Scientist: How does a small protein grip an exposed strand, where backbone groups need hydrogen bonds and greasy side chains lie among acidic ones? That is the problem posed by this DUF2642 domain-containing protein from Bacillaceae.

The target sequence is: MFFCCYRRYVEKIKHLLFSNRFAEFIQENTKKAVEEVVYSDTFKEYVINIIKEFQESPFKEIAEQYIGKEVVIETTAGPLEGVVIFVGDDYLELVESPTSTVLLPFTSIVTIQSA

The starting minibinder is: NNSSISRFTIRIVIFYKDSKTGEEYYEEFEFDVEVNADNAHEIVVDYGASILEEIRRALGDDLKHLTIRITKN

Modelled complex:
Amino acid sequence: MFFCCYRRYVEKIKHLLFSNRFAEFIQENTKKAVEEVVYSDTFKEYVINIIKEFQESPFKEIAEQYIGKEVVIETTAGPLEGVVIFVGDDYLELVESPTSTVLLPFTSIVTIQSA
Amino acid sequence: NNSSISRFTIRIVIFYKDSKTGEEYYEEFEFDVEVNADNAHEIVVDYGASILEEIRRALGDDLKHLTIRITKN
């Protein structure tokens, strides 16, 4: 119980722990910034058209073969290296280091290969 | 060491295209969160995944690149 109590604290932590507020905080900051940069009408029109896009990425089954393994992933914005720890339906989780985890949608993957 | 509070930095990098104008945009968003739990990393990753899903659903094919990096401080 040491110096953590001085953190002052509980009110802030309650907001951060498990509340809809934590999820909404992250969503609001991301959406707010994106909306302010992208626009409002274009965003609405784009949501309406979301049903029309759909090319399945082949990378789910490929990425699943690499769970627990160190990989190099070429992405649409450059290479990433780390250990694949989770493969979801549309994205994977890559641990780059003991302190850094990257969430990467399959549509941003160009190649995956063993490191 | 059982630290009761963990602090993470979430950095989001987005490349996307405005479908009406054809213009491409690059965005970076960075913010900190503090979590008091033994499984704090898993909690923050789960919320990062929720953000990822919402961005992908909102932008669809106009989303050219997305990473969400979660760094423990």

Colleague: Every structure and binding outcome here is computed rather than measured. The binder's third strand pairs with the backbone of target Thr99, Thr101 and Leu103, while its helix covers target Tyr91, Leu103 and Pro105. Each candidate is compared with the template, the best design so far, and mutations always refer to the binder.

Scientist: What does Y16R+L52Y do? Tyr16, on the first strand, has no stable target contact, while helical Leu52 rests against target Tyr91, Leu103 and Pro105.

Colleague: Predicted affinity is lower, and no reliable binding arrangement emerges. Tyrosine may crowd the leucine's site, though either mutation could be responsible.

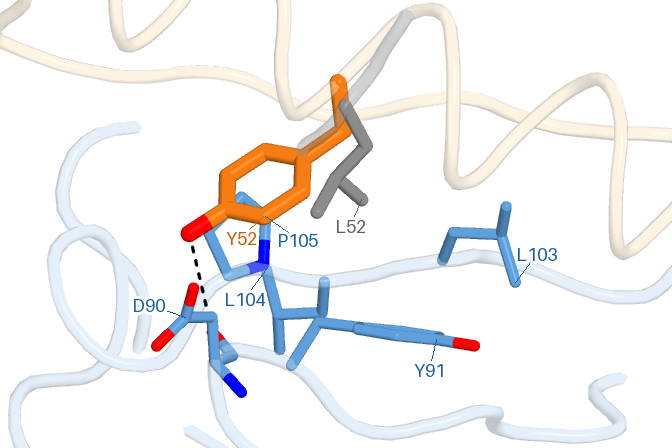
L52Y is shown with the old side chain gray, the new one orange, and target Asp90, Tyr91, Leu103, Leu104 and Pro105 blue. These views use one predicted model apiece and draw its polar contacts as dashes; the discussion ignores those that don't recur across predictions.

Scientist: And I68M? In the third strand, Ile68 pairs backbones with target Leu103 and also leans on it.

Colleague: The prediction is essentially unchanged, so the template stays. Methionine keeps both interactions, although the binder shifts, separating its Leu52 from target Tyr91 and its Thr67 from target Val102.

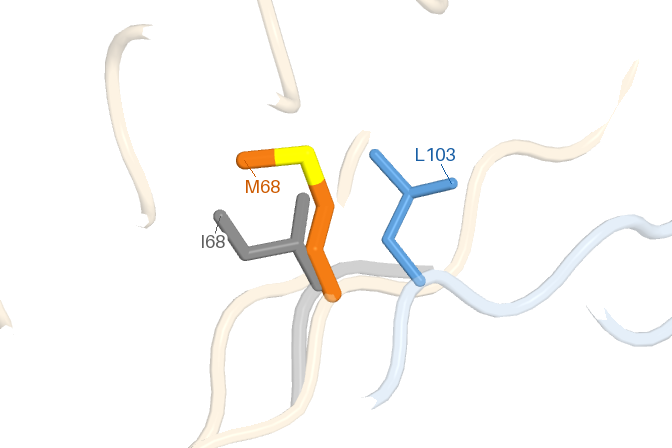
I68M is shown beside target Leu103, with the old binder overlaid on the new pose.

Scientist: What about L52F+I70R? That changes the leucine over target Tyr91, Leu103 and Pro105, and the third-strand backbone partner of target Thr101.

Colleague: It comes out behind in the prediction, and the binder cannot be placed with confidence. Both candidates with a ring at 52 suffer, hinting at limited room, but neither isolates that change.

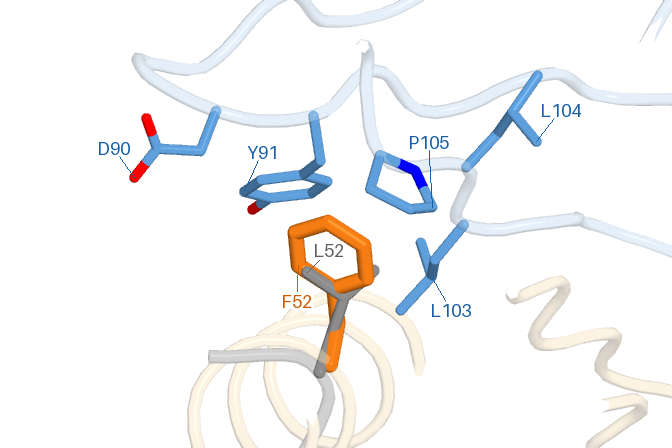
L52F is overlaid on the earlier pose, near target Tyr91, Leu103 and Pro105.

Scientist: E27A+E34L replaces second-strand glutamates that have no lasting contact with the target. What happens?

Colleague: The pair is predicted to impair binding. With no trustworthy pose, contacts cannot explain why.

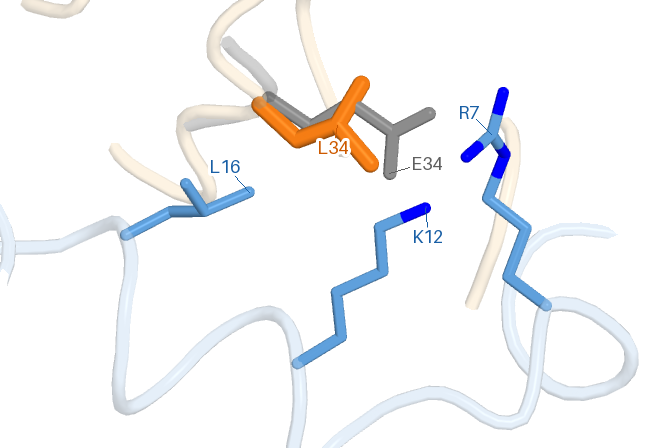
E34L is overlaid on the earlier pose, with target Arg7, Lys12 and Leu16.

Scientist: How about G48A+S50T in the helix? Gly48 only grazes target Leu103, and Ser50 has no regular partner on the target.

Colleague: Predicted affinity is higher, and this becomes the template. Binder Ala48 now sits against target Leu103, while binder Ile68 gives up its packing there as the pose adjusts. Thr50 still makes no stable contact. The alanine methyl may fill a gap and steady the helix, though its effect isn't separated from the threonine's.

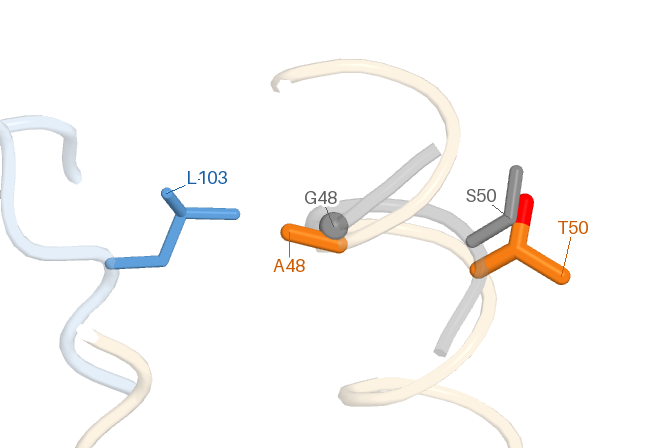
G48A+S50T is shown with target Leu103.

Scientist: And R56M+K64R? Helical Arg56 forms a salt bridge with target Asp90, and third-strand Lys64 has a backbone hydrogen bond to target Thr76.

Colleague: This is computed to be favorable, and both are kept. Met56 lies against target Asp90 and Pro105, and Arg64 preserves the backbone bond. Nonpolar contact with the proline may outweigh the lost salt bridge, but Arg64 could also contribute.

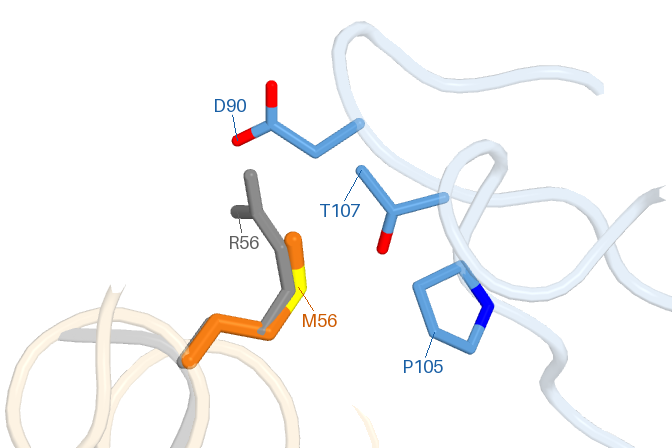
R56M is shown near target Asp90, Pro105 and Thr107, with the old binder superimposed.

Scientist: What of D61P, at a loop aspartate with no persistent target contact?

Colleague: It comes out far ahead in the prediction and joins the template. The binder shifts, yet Pro61 gains no stable contact here, so contacts don't explain the gain. Proline may stiffen the loop in a useful shape, or removing a negative charge may help.

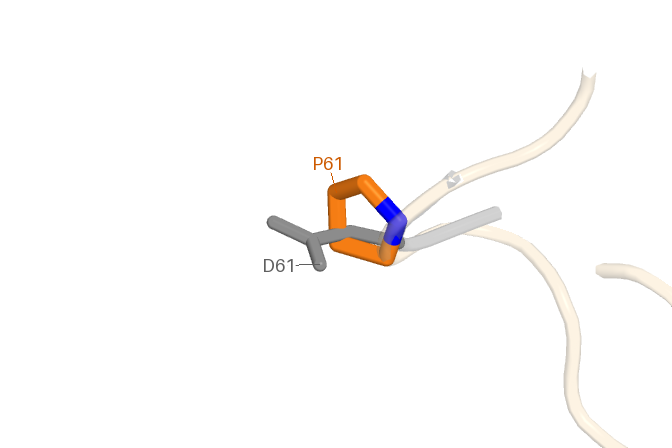
D61P is shown with no target residue close enough to draw.

Scientist: How does T67V+I70L fare? In the third strand, Thr67 touches target Val102, and Ile70 pairs with target Thr101.

Colleague: Predicted affinity is much lower. Val67 merely brushes target Val102, Leu103 and Leu104, while Leu70 keeps its pairing and reaches target Leu103. Binder Leu52 gains contact with target Pro105, but binder His65 stops packing against target Thr76. The strand may sit less well despite the added nonpolar contacts.

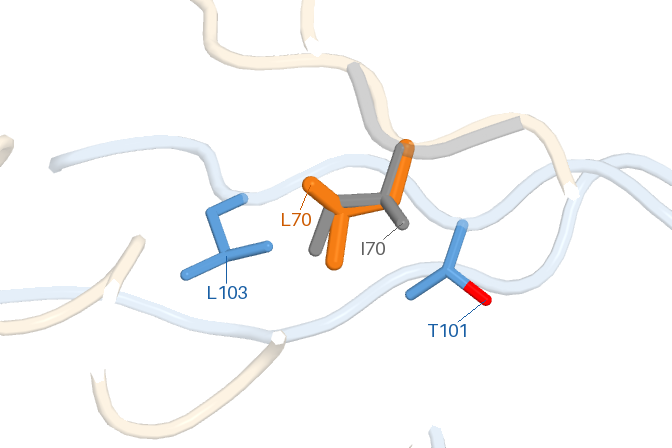
I70L is shown with target Thr101 and Leu103, with the old binder superimposed.

Scientist: And H41Y+I68M? Helical His41 hydrogen-bonds to target Thr101, and Ile68 pairs with target Leu103.

Colleague: That is computed to be strongly unfavorable. Both bonds survive in a shifted pose, and Tyr41 even adds packing against target Thr101, so the contacts offer no clear cause.

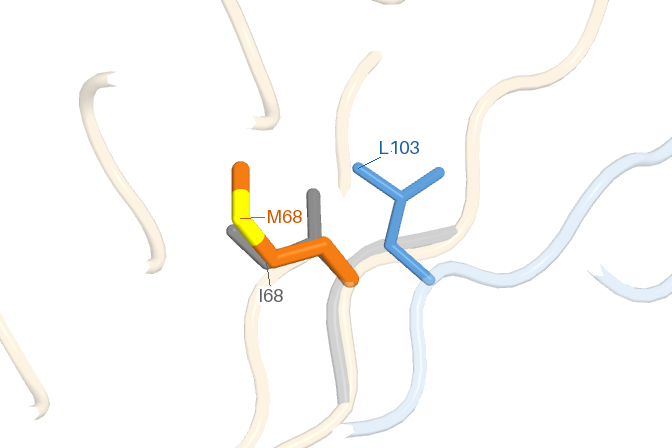
I68M is shown next to target Leu103.

Scientist: What does I68M do alone on this template, where the isoleucine has just its backbone pairing with target Leu103?

Colleague: It is predicted to impair binding. The pairing persists, and the shifted binder brings its Phe15 against target Ala77, neither of which explains the loss. Since the same mutation is neutral in the starting design, its cost seems to depend on the surroundings.

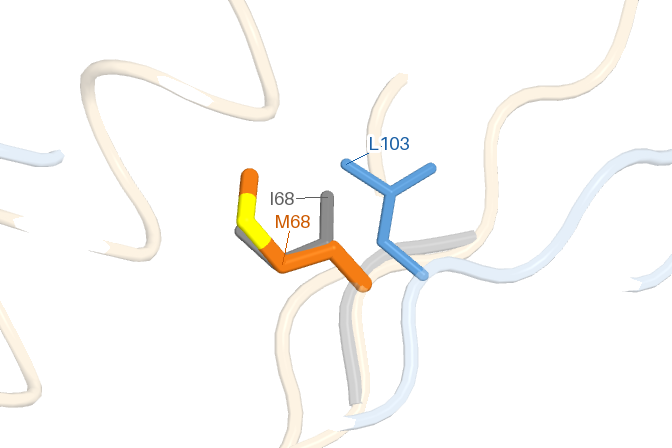
I68M and target Leu103 are shown with the old binder overlaid on the new pose.

Scientist: What about H41T+T67W, changing the histidine bonded to target Thr101 and the threonine resting on target Val102?

Colleague: It falls far behind in the prediction. Thr41 loses steady contact, and Trp67 lies against target Leu80 and Leu104 instead. Threonine is probably too short to replace the histidine, and the bulky indole may displace the strand.

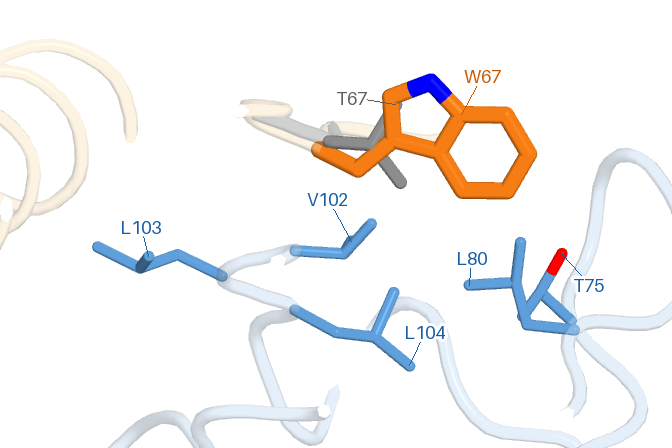
T67W is shown among target Leu80, Val102 and Leu104, with the old binder superimposed.

Scientist: And F15H+V45E? First-strand Phe15 skims target Ala77, while helical Val45 sits against target Glu93.

Colleague: Predicted affinity is far lower. His15 has no stable contact, and Glu45 puts a negative charge beside target Glu93. Binder Ile70 gains packing with target Leu103, but binder His41 loses its hydrogen bond. Charge repulsion is a likely contributor.

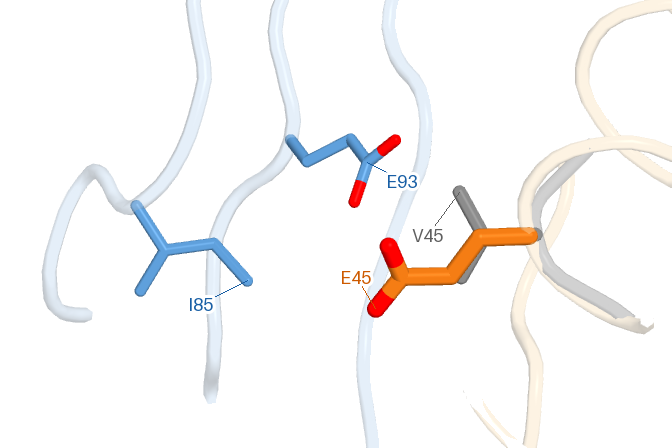
V45E is shown near target Ile85 and Glu93, with the old binder superimposed.

Scientist: I68V shortens the backbone partner of target Leu103. What follows?

Colleague: Predicted binding is about level, so the template keeps isoleucine. The pairing holds, though binder His41 loses its bond to target Thr101. Valine shares isoleucine's strand-friendly branching, which may suit this template better than methionine does.

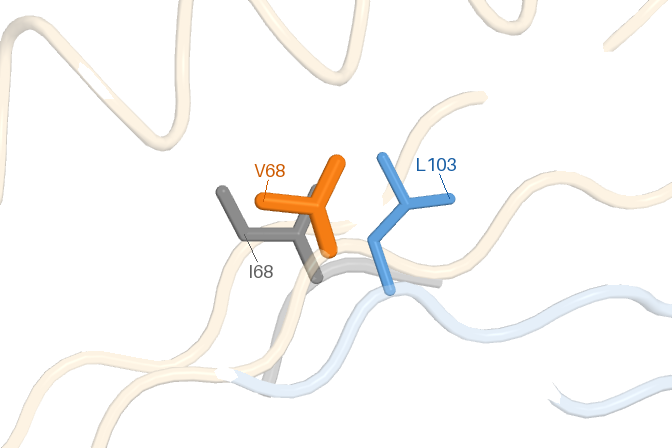
I68V is shown beside target Leu103.

Scientist: How about E53L+I70V? Helical Glu53 lies close to target Asp90, and Ile70 pairs with target Thr101.

Colleague: The pair is predicted to improve binding and is carried forward. Leu53 rests against target Asp90, Val70 retains the pairing, and binder Val45 now reaches target Leu103. Relief of repulsion between the acids is plausible, though the smaller valine may also let the helix settle.

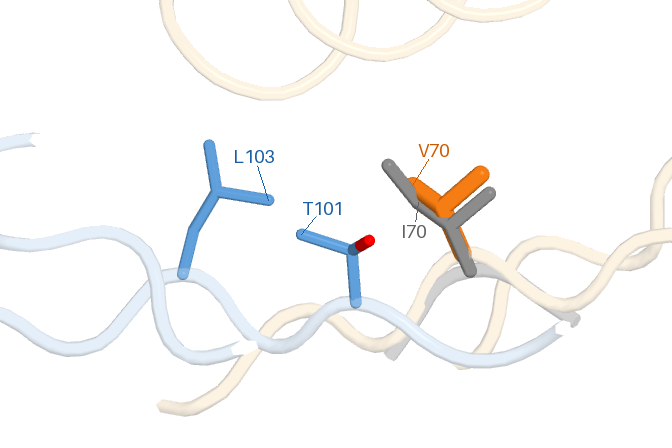
I70V is shown near target Thr101 and Leu103, with the old binder superimposed.

Scientist: And I14L+N36G? First-strand Ile14 contacts target Phe25, while loop residue Asn36 has no consistent target partner.

Colleague: This is computed to be very unfavorable. Neither new residue holds a target contact, although binder Pro61 meets target Tyr46. Losing the fit against Phe25 may matter, and glycine may loosen the loop.

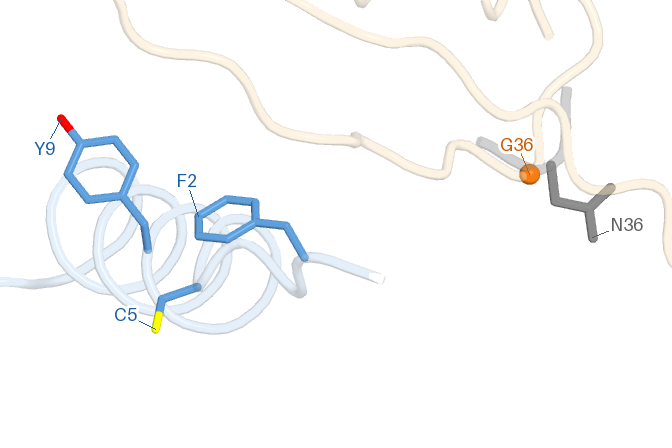
N36G is shown with target Phe2, Cys5 and Tyr9.

Scientist: What does E27I+V70R do? Glu27 has no stable target contact, and Val70 pairs with target Thr101.

Colleague: It is predicted to impair binding greatly. Ile27 remains unengaged. Arg70 keeps the pairing and adds a hydrogen bond to target Thr101, but binder His41 loses its own bond there, and binder Val45 leaves target Leu103. The long, charged side chain may push the helix out of place.

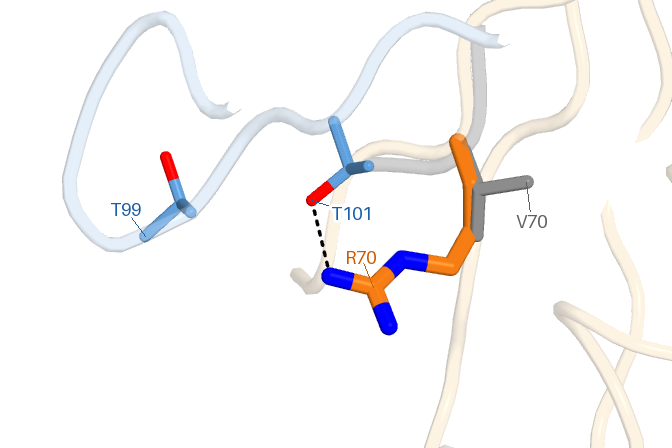
V70R is shown by target Thr99 and Thr101, with the old binder superimposed.

Scientist: Which design is best overall?

Colleague: The one carrying G48A+S50T+E53L+R56M+D61P+K64R+I70V. Its predicted affinity is far higher than the starting design's, and its interface is modelled with confidence.

Its sequence is: NNSSISRFTIRIVIFYKDSKTGEEYYEEFEFDVEVNADNAHEIVVDYAATILLEIMRALGPDLRHLTIRVTKN

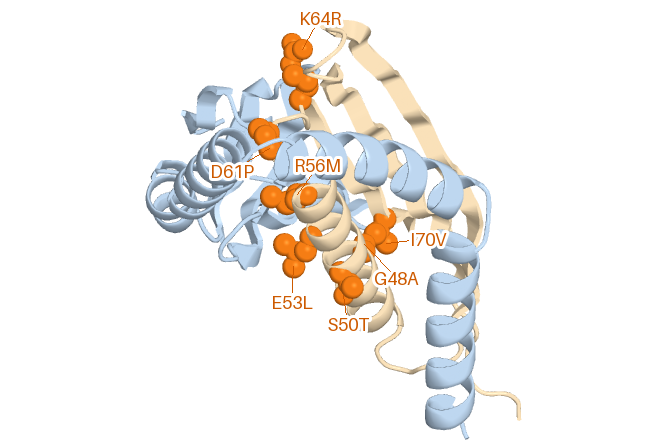
The final complex has the target in pale blue and the binder in pale orange, with side chains that differ from the start as orange spheres.

Scientist: So what does this target want from a binder?

Colleague: The predictions favor a paired strand backed by a closely fitting helix. Binder positions 68, 70 and 72 bond to the backbone of target Leu103, Thr101 and Thr99, with compact, branched isoleucine or valine preferred at 68 and 70. The best design also keeps polar links from its His41, His65 and Arg69 to target Thr101, Thr76 and Glu96, respectively, and its Thr67 against target Val102.

On the helix, they favor modest nonpolar side chains: binder Val45, Ala48 and Leu52 around target Leu103, binder Leu53 beside target Asp90, and binder Met56 over target Pro105. Elsewhere, binder Ile14 meets target Phe25, and the loop strongly prefers proline at 61, which touches target Ile50 in the final model.

The predictions argue against acids facing target Asp90 or Glu93, large aromatic replacements at binder positions 41, 52 and 67, and arginine at 70. Those warnings come from paired mutations, so they are less certain than the preference for Pro61.